The starting design was a nanobody directed at a BolA-like protein from Scenedesmaceae.

Target sequence: MLRACSRSVANGSLRSALQRCYSAAVQAETEAEKNIAAKIQAGLNAQSISVADTSGGCGAMYSIQVVSEEFKGMSIVKQHQLVTKLLKEQIAEWHGFQLVTKAP

Starting nanobody: QVQLQESGGGLVQAGGSLRLSCAASGSTFSIFSMGWYRQAPGKQREFVAISSGKGTKYAGSVKGRFTISRDNAKNTVYLQMNSLEPEDTAVYYCNVTKDFQWYWGQGTQVTVSA

Every structure here was predicted, and every change in binding was a computer model's judgment, with nothing measured. Residues are numbered sequentially along each chain, not by an antibody scheme.

Let's begin with how the nanobody sat. Its Ser33 in CDR1, and Ile50, Ser52 and Lys57 in CDR2, gathered around the target's His95, while its Lys54 lay against target residues Ala92 to Trp94. In CDR3, Phe100 nestled among the target's His80, Thr84, Phe97 and Leu99, and Trp102 covered a patch including Met61 and Gln98. The framework's Tyr37 and Phe47 met a target loop at Thr54 and Ser55. This was our first reference, the best design so far, which each step built on and was compared with.

## Step 1: S33D

The substitution S33D ranked far worse than the reference. The serine had hydrogen-bonded to the backbone of the target's His95; with aspartate, the nanobody could not be placed reliably. A negative charge may have been costly to bury there.

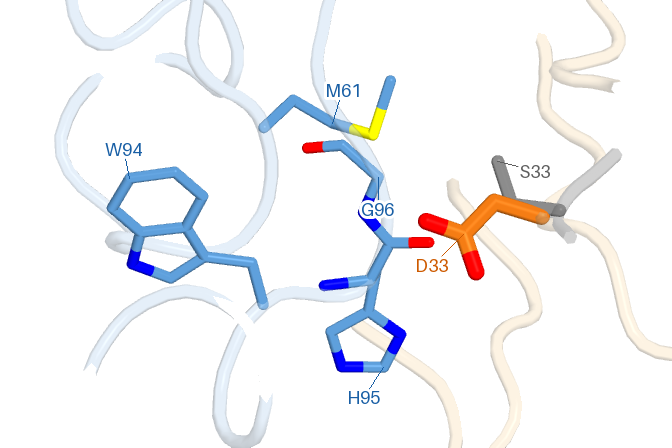
S33D laid onto the earlier pose, with the old side chain gray, the new one orange, and target residues Met61, Trp94, His95 and Gly96 blue. The close-ups each come from a single predicted structure, whose polar contacts are dashed; the text goes by what most predictions agree on, which may be fewer bonds.

## Step 2: K54Q and F100L

Together, K54Q and F100L gave a large predicted loss. Lys54 had bonded to the backbone of the target's Trp94, and Phe100 had filled the site by its His80 and Phe97. No dependable binding arrangement emerged, and we could not divide the blame.

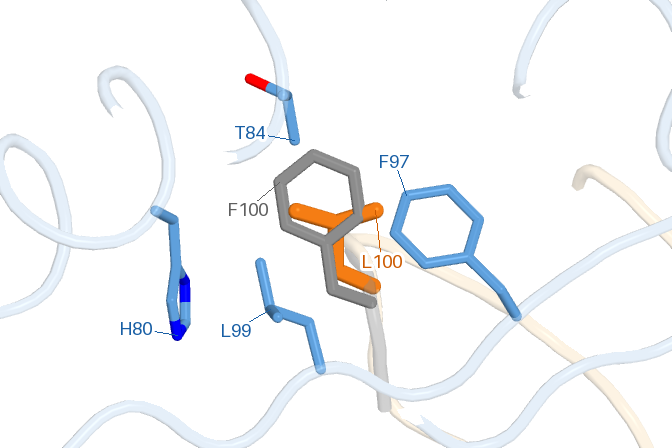
F100L laid onto the earlier pose beside target residues His80, Thr84, Phe97 and Leu99.

## Step 3: I50Y and W102L

The pair I50Y and W102L scored far below the reference. Both original side chains had rested on the target's Met61, and the variant's position was uncertain. Crowding at 50, the loss of a ring at 102, or both could have been responsible.

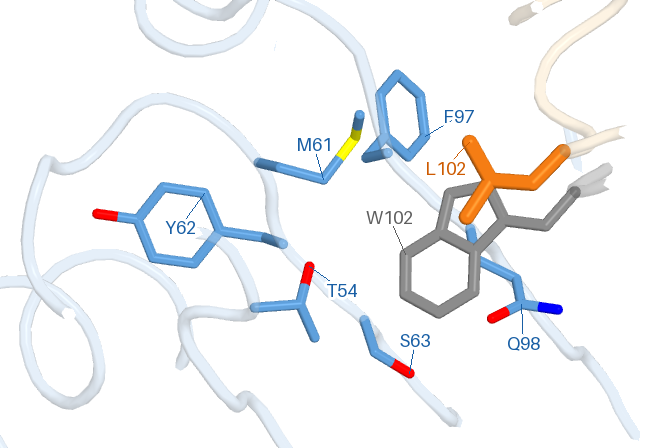
W102L with target residues including Thr54, Met61, Ser63 and Gln98.

## Step 4: N95K

In the nanobody's CDR3, N95K brought a large predicted loss. The asparagine had only grazed the target's Met61, yet lysine left no convincing complex. Perhaps a long, charged side chain did not fit: a light contact need not mean spare room.

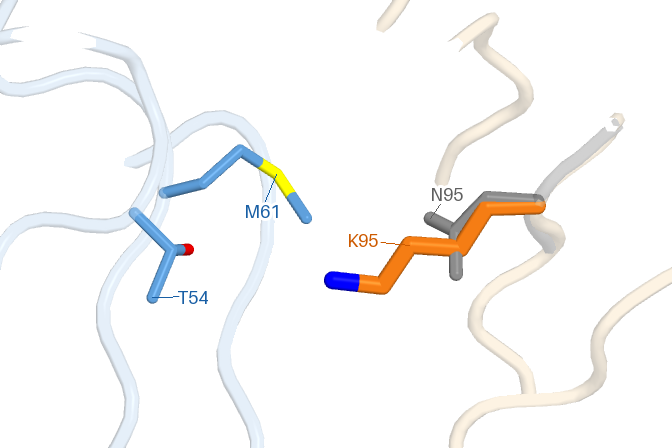
N95K laid onto the earlier pose near the target's Thr54 and Met61.

## Step 5: S52K and G55S

With S52K and G55S, the design ranked far worse. Ser52 had hydrogen-bonded to the target's His95, which Gly55 merely brushed. The variant found no trustworthy placement. Losing the serine's bond was a plausible cause, though the two substitutions were not separated.

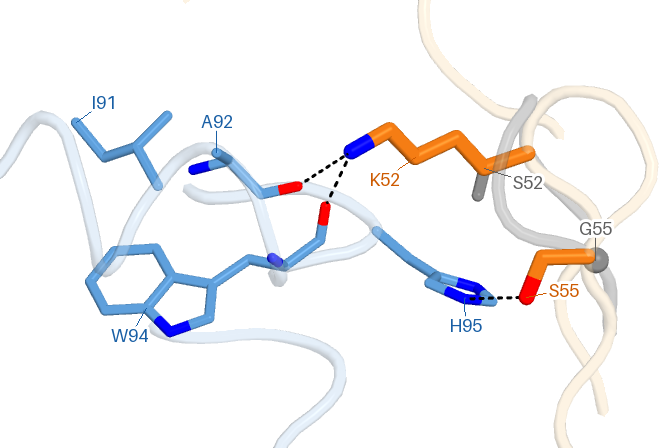
S52K and G55S with target residues Ile91, Ala92, Trp94 and His95.

## Step 6: G55K and F100W

Combining G55K with F100W scored far below the reference. Gly55 had skimmed the target's His95, and Phe100 had sat against its His80 and Phe97. Both positions grew larger, but with the resulting structure in doubt, we could not tell which mattered.

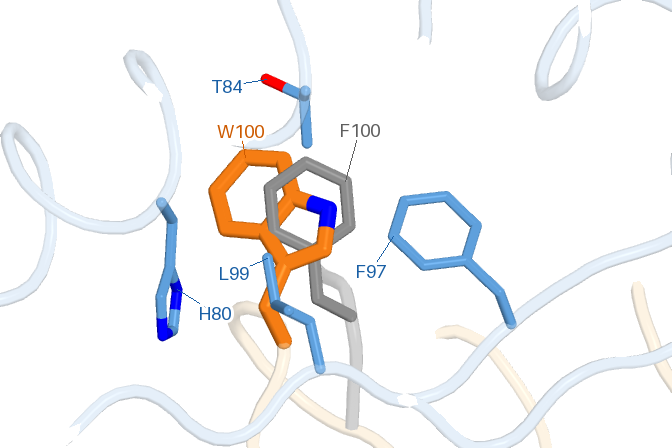
F100W with target residues His80, Thr84, Phe97 and Leu99.

## Step 7: S33G

S33G produced a predicted gain and became the reference. Glycine gave up the hydrogen bond to the target's His95 backbone, and the nanobody's Lys54 lost its hold on Trp94. In exchange, framework Tyr37 and Phe47 settled against the target's Met61, and Tyr37 added a hydrogen bond to its Thr54. Removing a side chain apparently let the nanobody reseat itself.

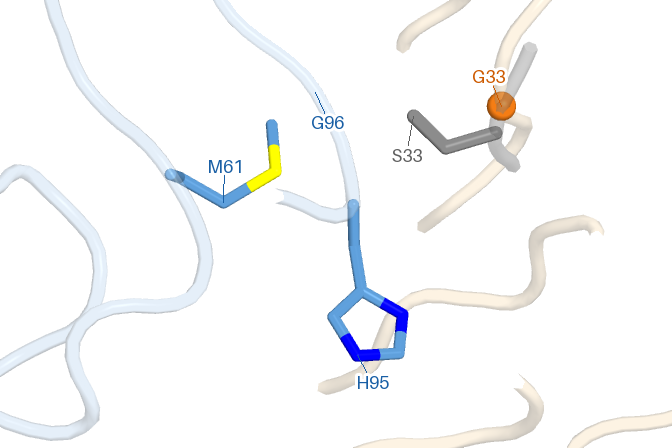
S33G with target residues Met61, His95 and Gly96.

## Step 8: F32E

F32E ranked about level with the reference and was not kept. The ring had lain on the target's His95 and Gly96, whereas glutamate hardly reached His95. The nanobody's Tyr37 also left Met61, but its Lys54 regained the bond to the target's Trp94 backbone, possibly compensating.

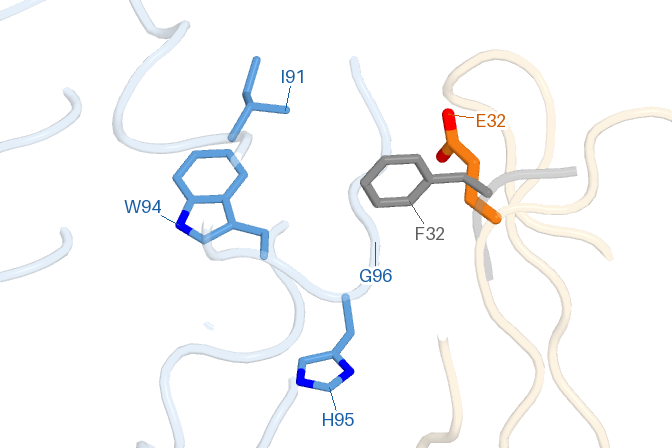
F32E with target residues Ile91, Trp94, His95 and Gly96.

## Step 9: F100L

On its own, F100L ranked worse. Leucine kept the backbone-to-backbone hydrogen bond with the target's Leu99 and packed against that residue, but lost contact with Thr84. Nearby, the nanobody's Thr97 came off the target's Gly96. The shorter side chain probably filled this site less well.

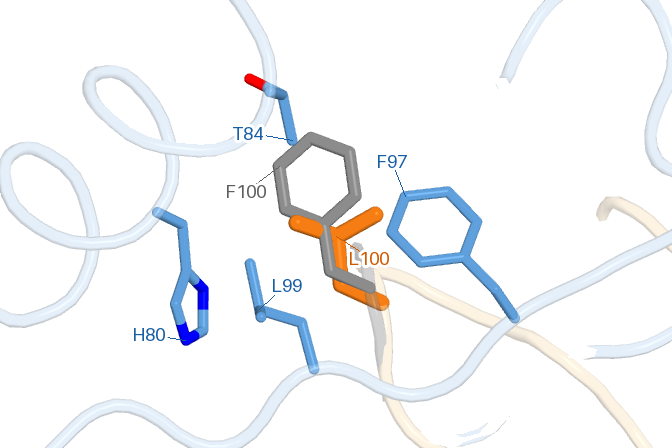
F100L with target residues His80, Thr84, Phe97 and Leu99.

## Step 10: I50L and F100L

Pairing I50L with F100L gave a large predicted loss. Ile50 had leaned on the target's Met61 and His95, and now no reliable complex was found. Since F100L alone had cost less against the same reference, I50L seemed to add harm. Leucine and isoleucine are the same size, which points to shape.

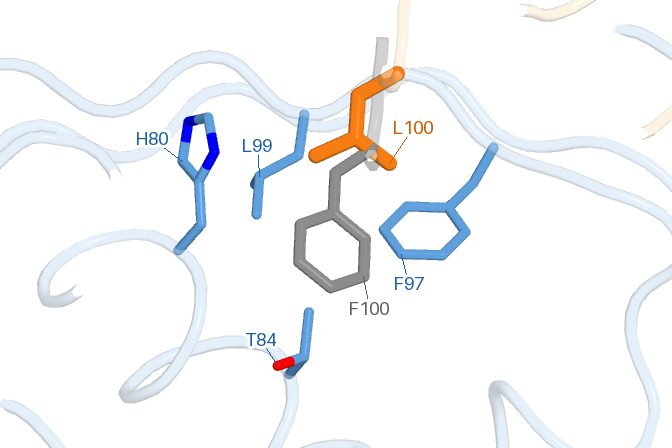
F100L, from the paired substitution, with target residues His80, Thr84, Phe97 and Leu99.

## Step 11: W102F

W102F scored above the reference and was carried forward with Gly33. Tryptophan had spread across the target's Thr54, Met61, Tyr62, Ser63, Phe97 and Gln98, bonding to the Phe97 backbone. Phenylalanine kept only the packing against Met61, Phe97 and Gln98. The contacts alone did not explain the gain, though the smaller ring may have fitted more easily.

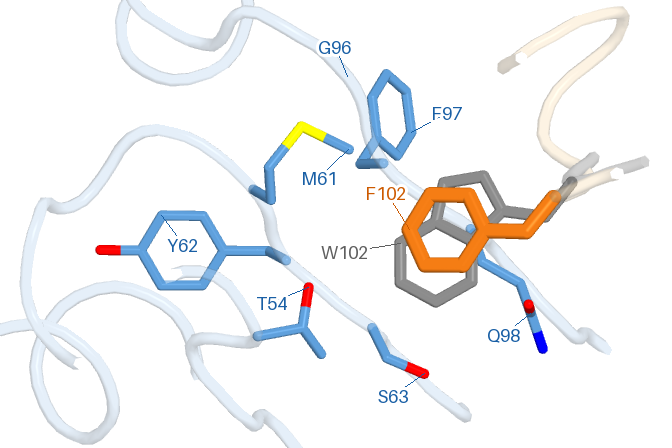
W102F with target residues including Met61, Tyr62, Ser63, Phe97 and Gln98.

## Step 12: F100Y

F100Y ranked better, so Tyr100 joined Gly33 and Phe102 in the reference. Like phenylalanine, tyrosine touched the target's His80, Thr84 and Phe97 and held the backbone bond to Leu99. No new contact accounted for the result; the hydroxyl might simply have suited a partly polar site.

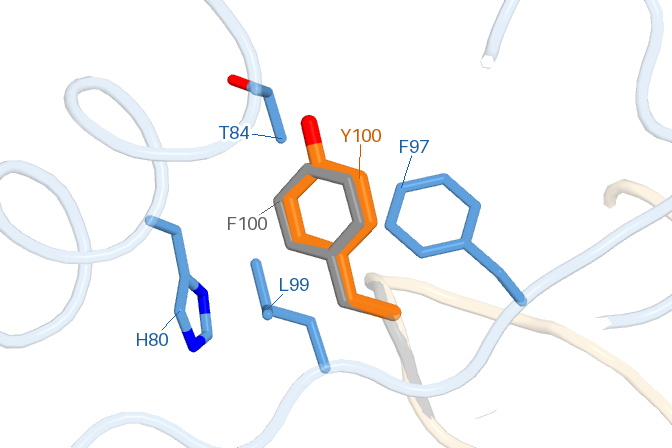
F100Y with target residues His80, Thr84, Phe97 and Leu99.

## Step 13: S52T

A large predicted loss followed S52T. Serine had both packed against and hydrogen-bonded to the target's His95. Threonine also offers a hydroxyl, yet the variant had no credible placement, suggesting that even one extra methyl group was too much here.

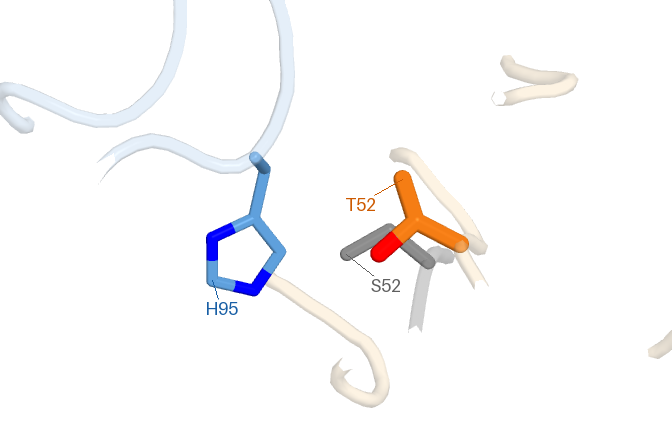
S52T beside the target's His95.

## Step 14: K57L

K57L scored below the reference. Lysine had stretched along the target's Ala60 and His95, while leucine touched Cys58 instead. That trade removed part of the enclosure around His95, along with a positive charge, and either may have mattered.

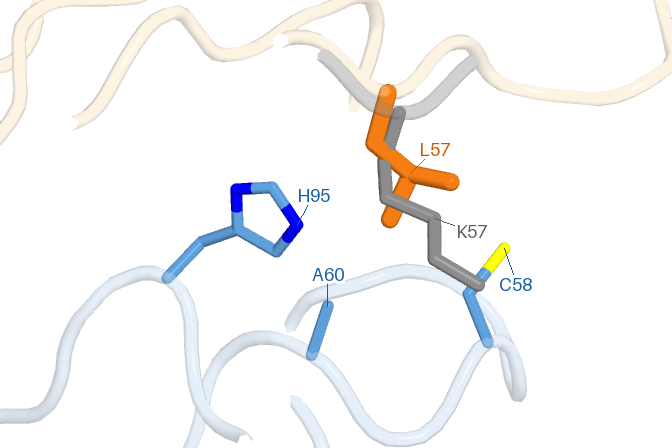
K57L with target residues Cys58, Ala60 and His95.

## Step 15: F102I

With F102I, the nanobody ranked far worse. Isoleucine still reached the target's Met61 and Gln98 but lost Phe97, and a new hydrogen bond from Lys57 to the target's Cys58 backbone did not rescue it. Being hydrophobic was apparently not enough at this position.

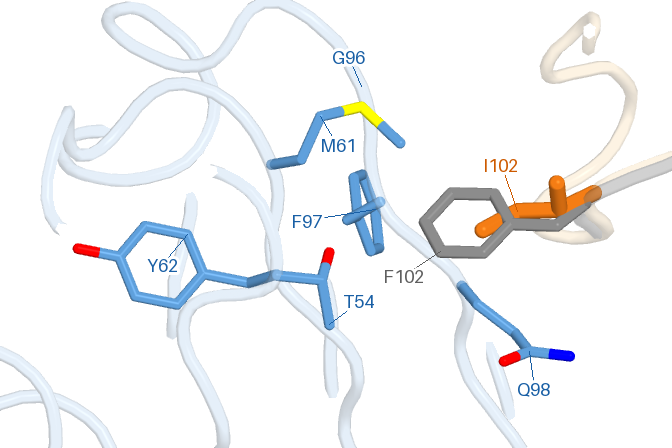
F102I with target residues including Met61, Phe97 and Gln98.

## Step 16: F102P

F102P also scored far below the reference. Of the ring's target partners, proline retained only Gln98. Although the nanobody's Tyr100 gained packing on the target's Leu99, its Ile50 and Thr97 slipped off Met61 and Gly96. This again suggested a need for an aromatic ring, though proline's constrained backbone may have contributed.

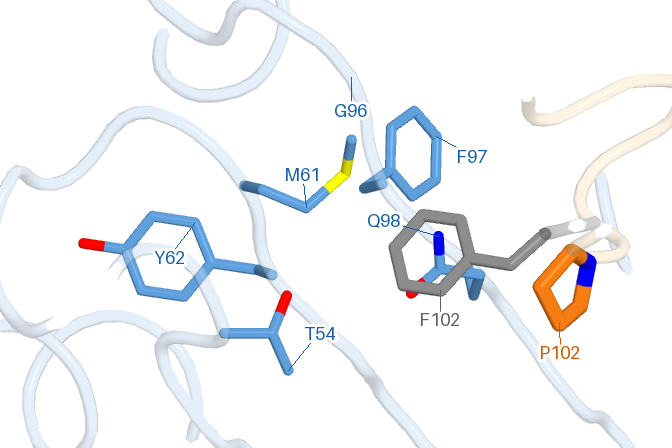
F102P with target residues including Met61, Gly96, Phe97 and Gln98.

## Step 17: K54R

K54R left the ranking essentially unchanged, and lysine stayed. Both side chains bonded to the backbone of the target's Ala92 and lay against Ala92 and His95; arginine also reached Glu93. Either long, positively charged residue seemed able to do the job.

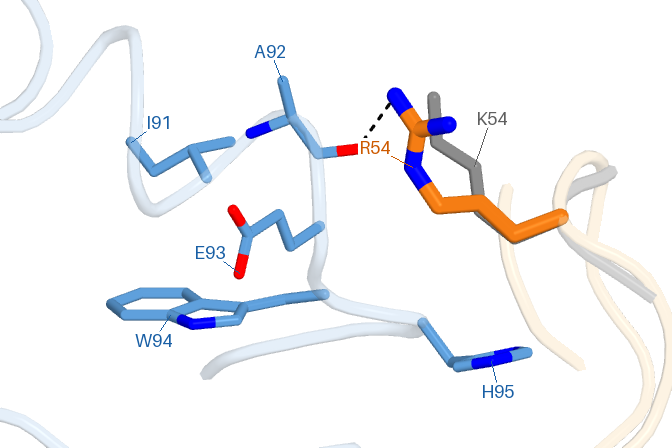
K54R with target residues Ile91 through His95.

## Step 18: Y100R

Y100R scored about the same as the reference, which kept its tyrosine. Arginine lost the target's Thr84, but hydrogen-bonded to His80, packed against Leu99 and preserved the backbone bond there. The nanobody's Phe102 also gained a backbone hydrogen bond to the target's Gln98. So a ring appeared dispensable at 100, given a long side chain with a polar tip.

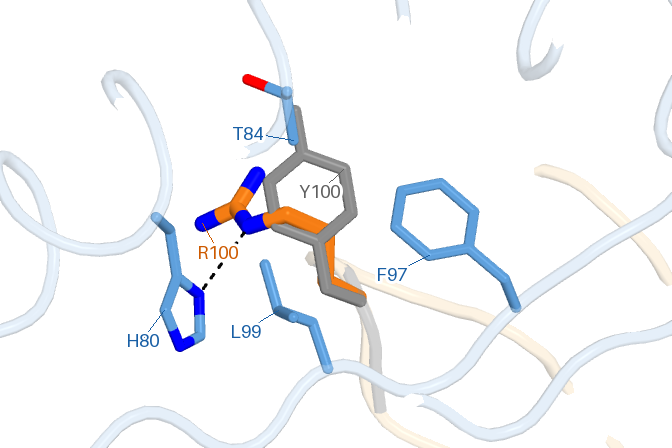
Y100R, with the old binder laid onto the new pose, beside target residues His80, Thr84, Phe97 and Leu99.

## Step 19: F32I and G33Q

Together, F32I and G33Q delivered a predicted gain, and both were kept. Isoleucine only brushed the target's His95 and Gly96, where phenylalanine had packed, while glutamine made contacts with Met61 and His95 that glycine had largely lacked. The nanobody's Lys54 recovered its packing and hydrogen bond at the target's Trp94, and its Phe102 backbone bonded to Gln98. Glutamine was a tempting explanation, but neither substitution was tried alone.

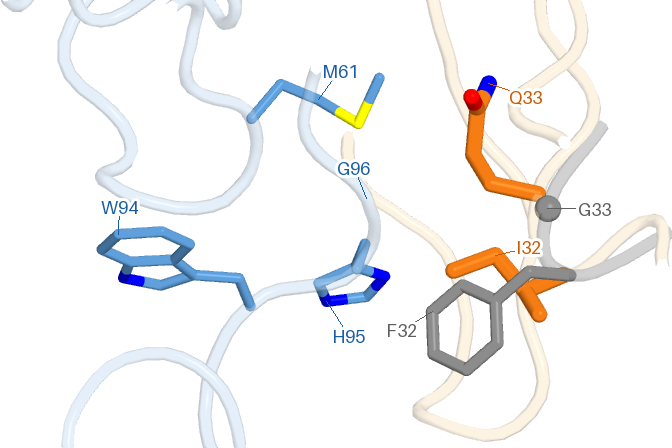
F32I and G33Q with target residues Met61, Trp94, His95 and Gly96.

## The resulting design

The best design overall carried F32I, S33Q, F100Y and W102F, and it ranked far better than the start, with a confidently predicted interface.

Final nanobody: QVQLQESGGGLVQAGGSLRLSCAASGSTFSIIQMGWYRQAPGKQREFVAISSGKGTKYAGSVKGRFTISRDNAKNTVYLQMNSLEPEDTAVYYCNVTKDYQFYWGQGTQVTVSA

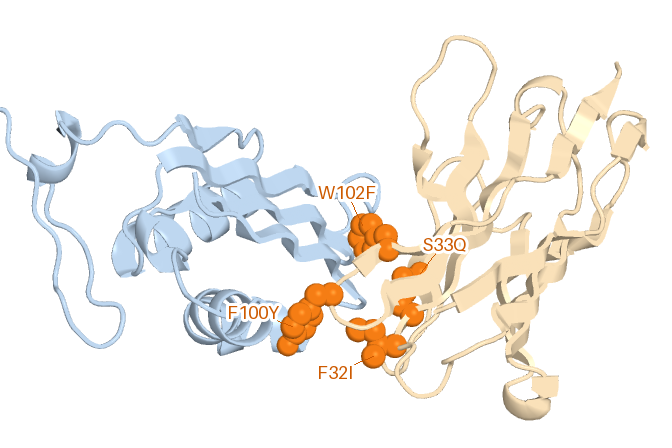
The whole final complex, with the target pale blue, the binder pale orange and the side chains that differ from the start as orange spheres.

So what did this target want from a binder? Around its His95 and Met61, the predictions favored a close fit: a small serine at binder position 52, isoleucine at 50, lysine over leucine at 57, and lysine or arginine at 54. At 33, glycine improved on serine, and glutamine paired with Ile32 did better still. Framework Tyr37 and Phe47 stayed against the target's Thr54 and Ser55, although alternatives were never tried.

In CDR3, the predictions favored tyrosine or arginine at 100, reaching the target's His80 while the backbone bonded to Leu99. At 102 they favored an aromatic ring, preferably phenylalanine, against the target's Met61, Phe97 and Gln98. They argued against aspartate at binder position 33, lysine at 95, extra bulk at 52, leucine at 100, and isoleucine or proline at 102.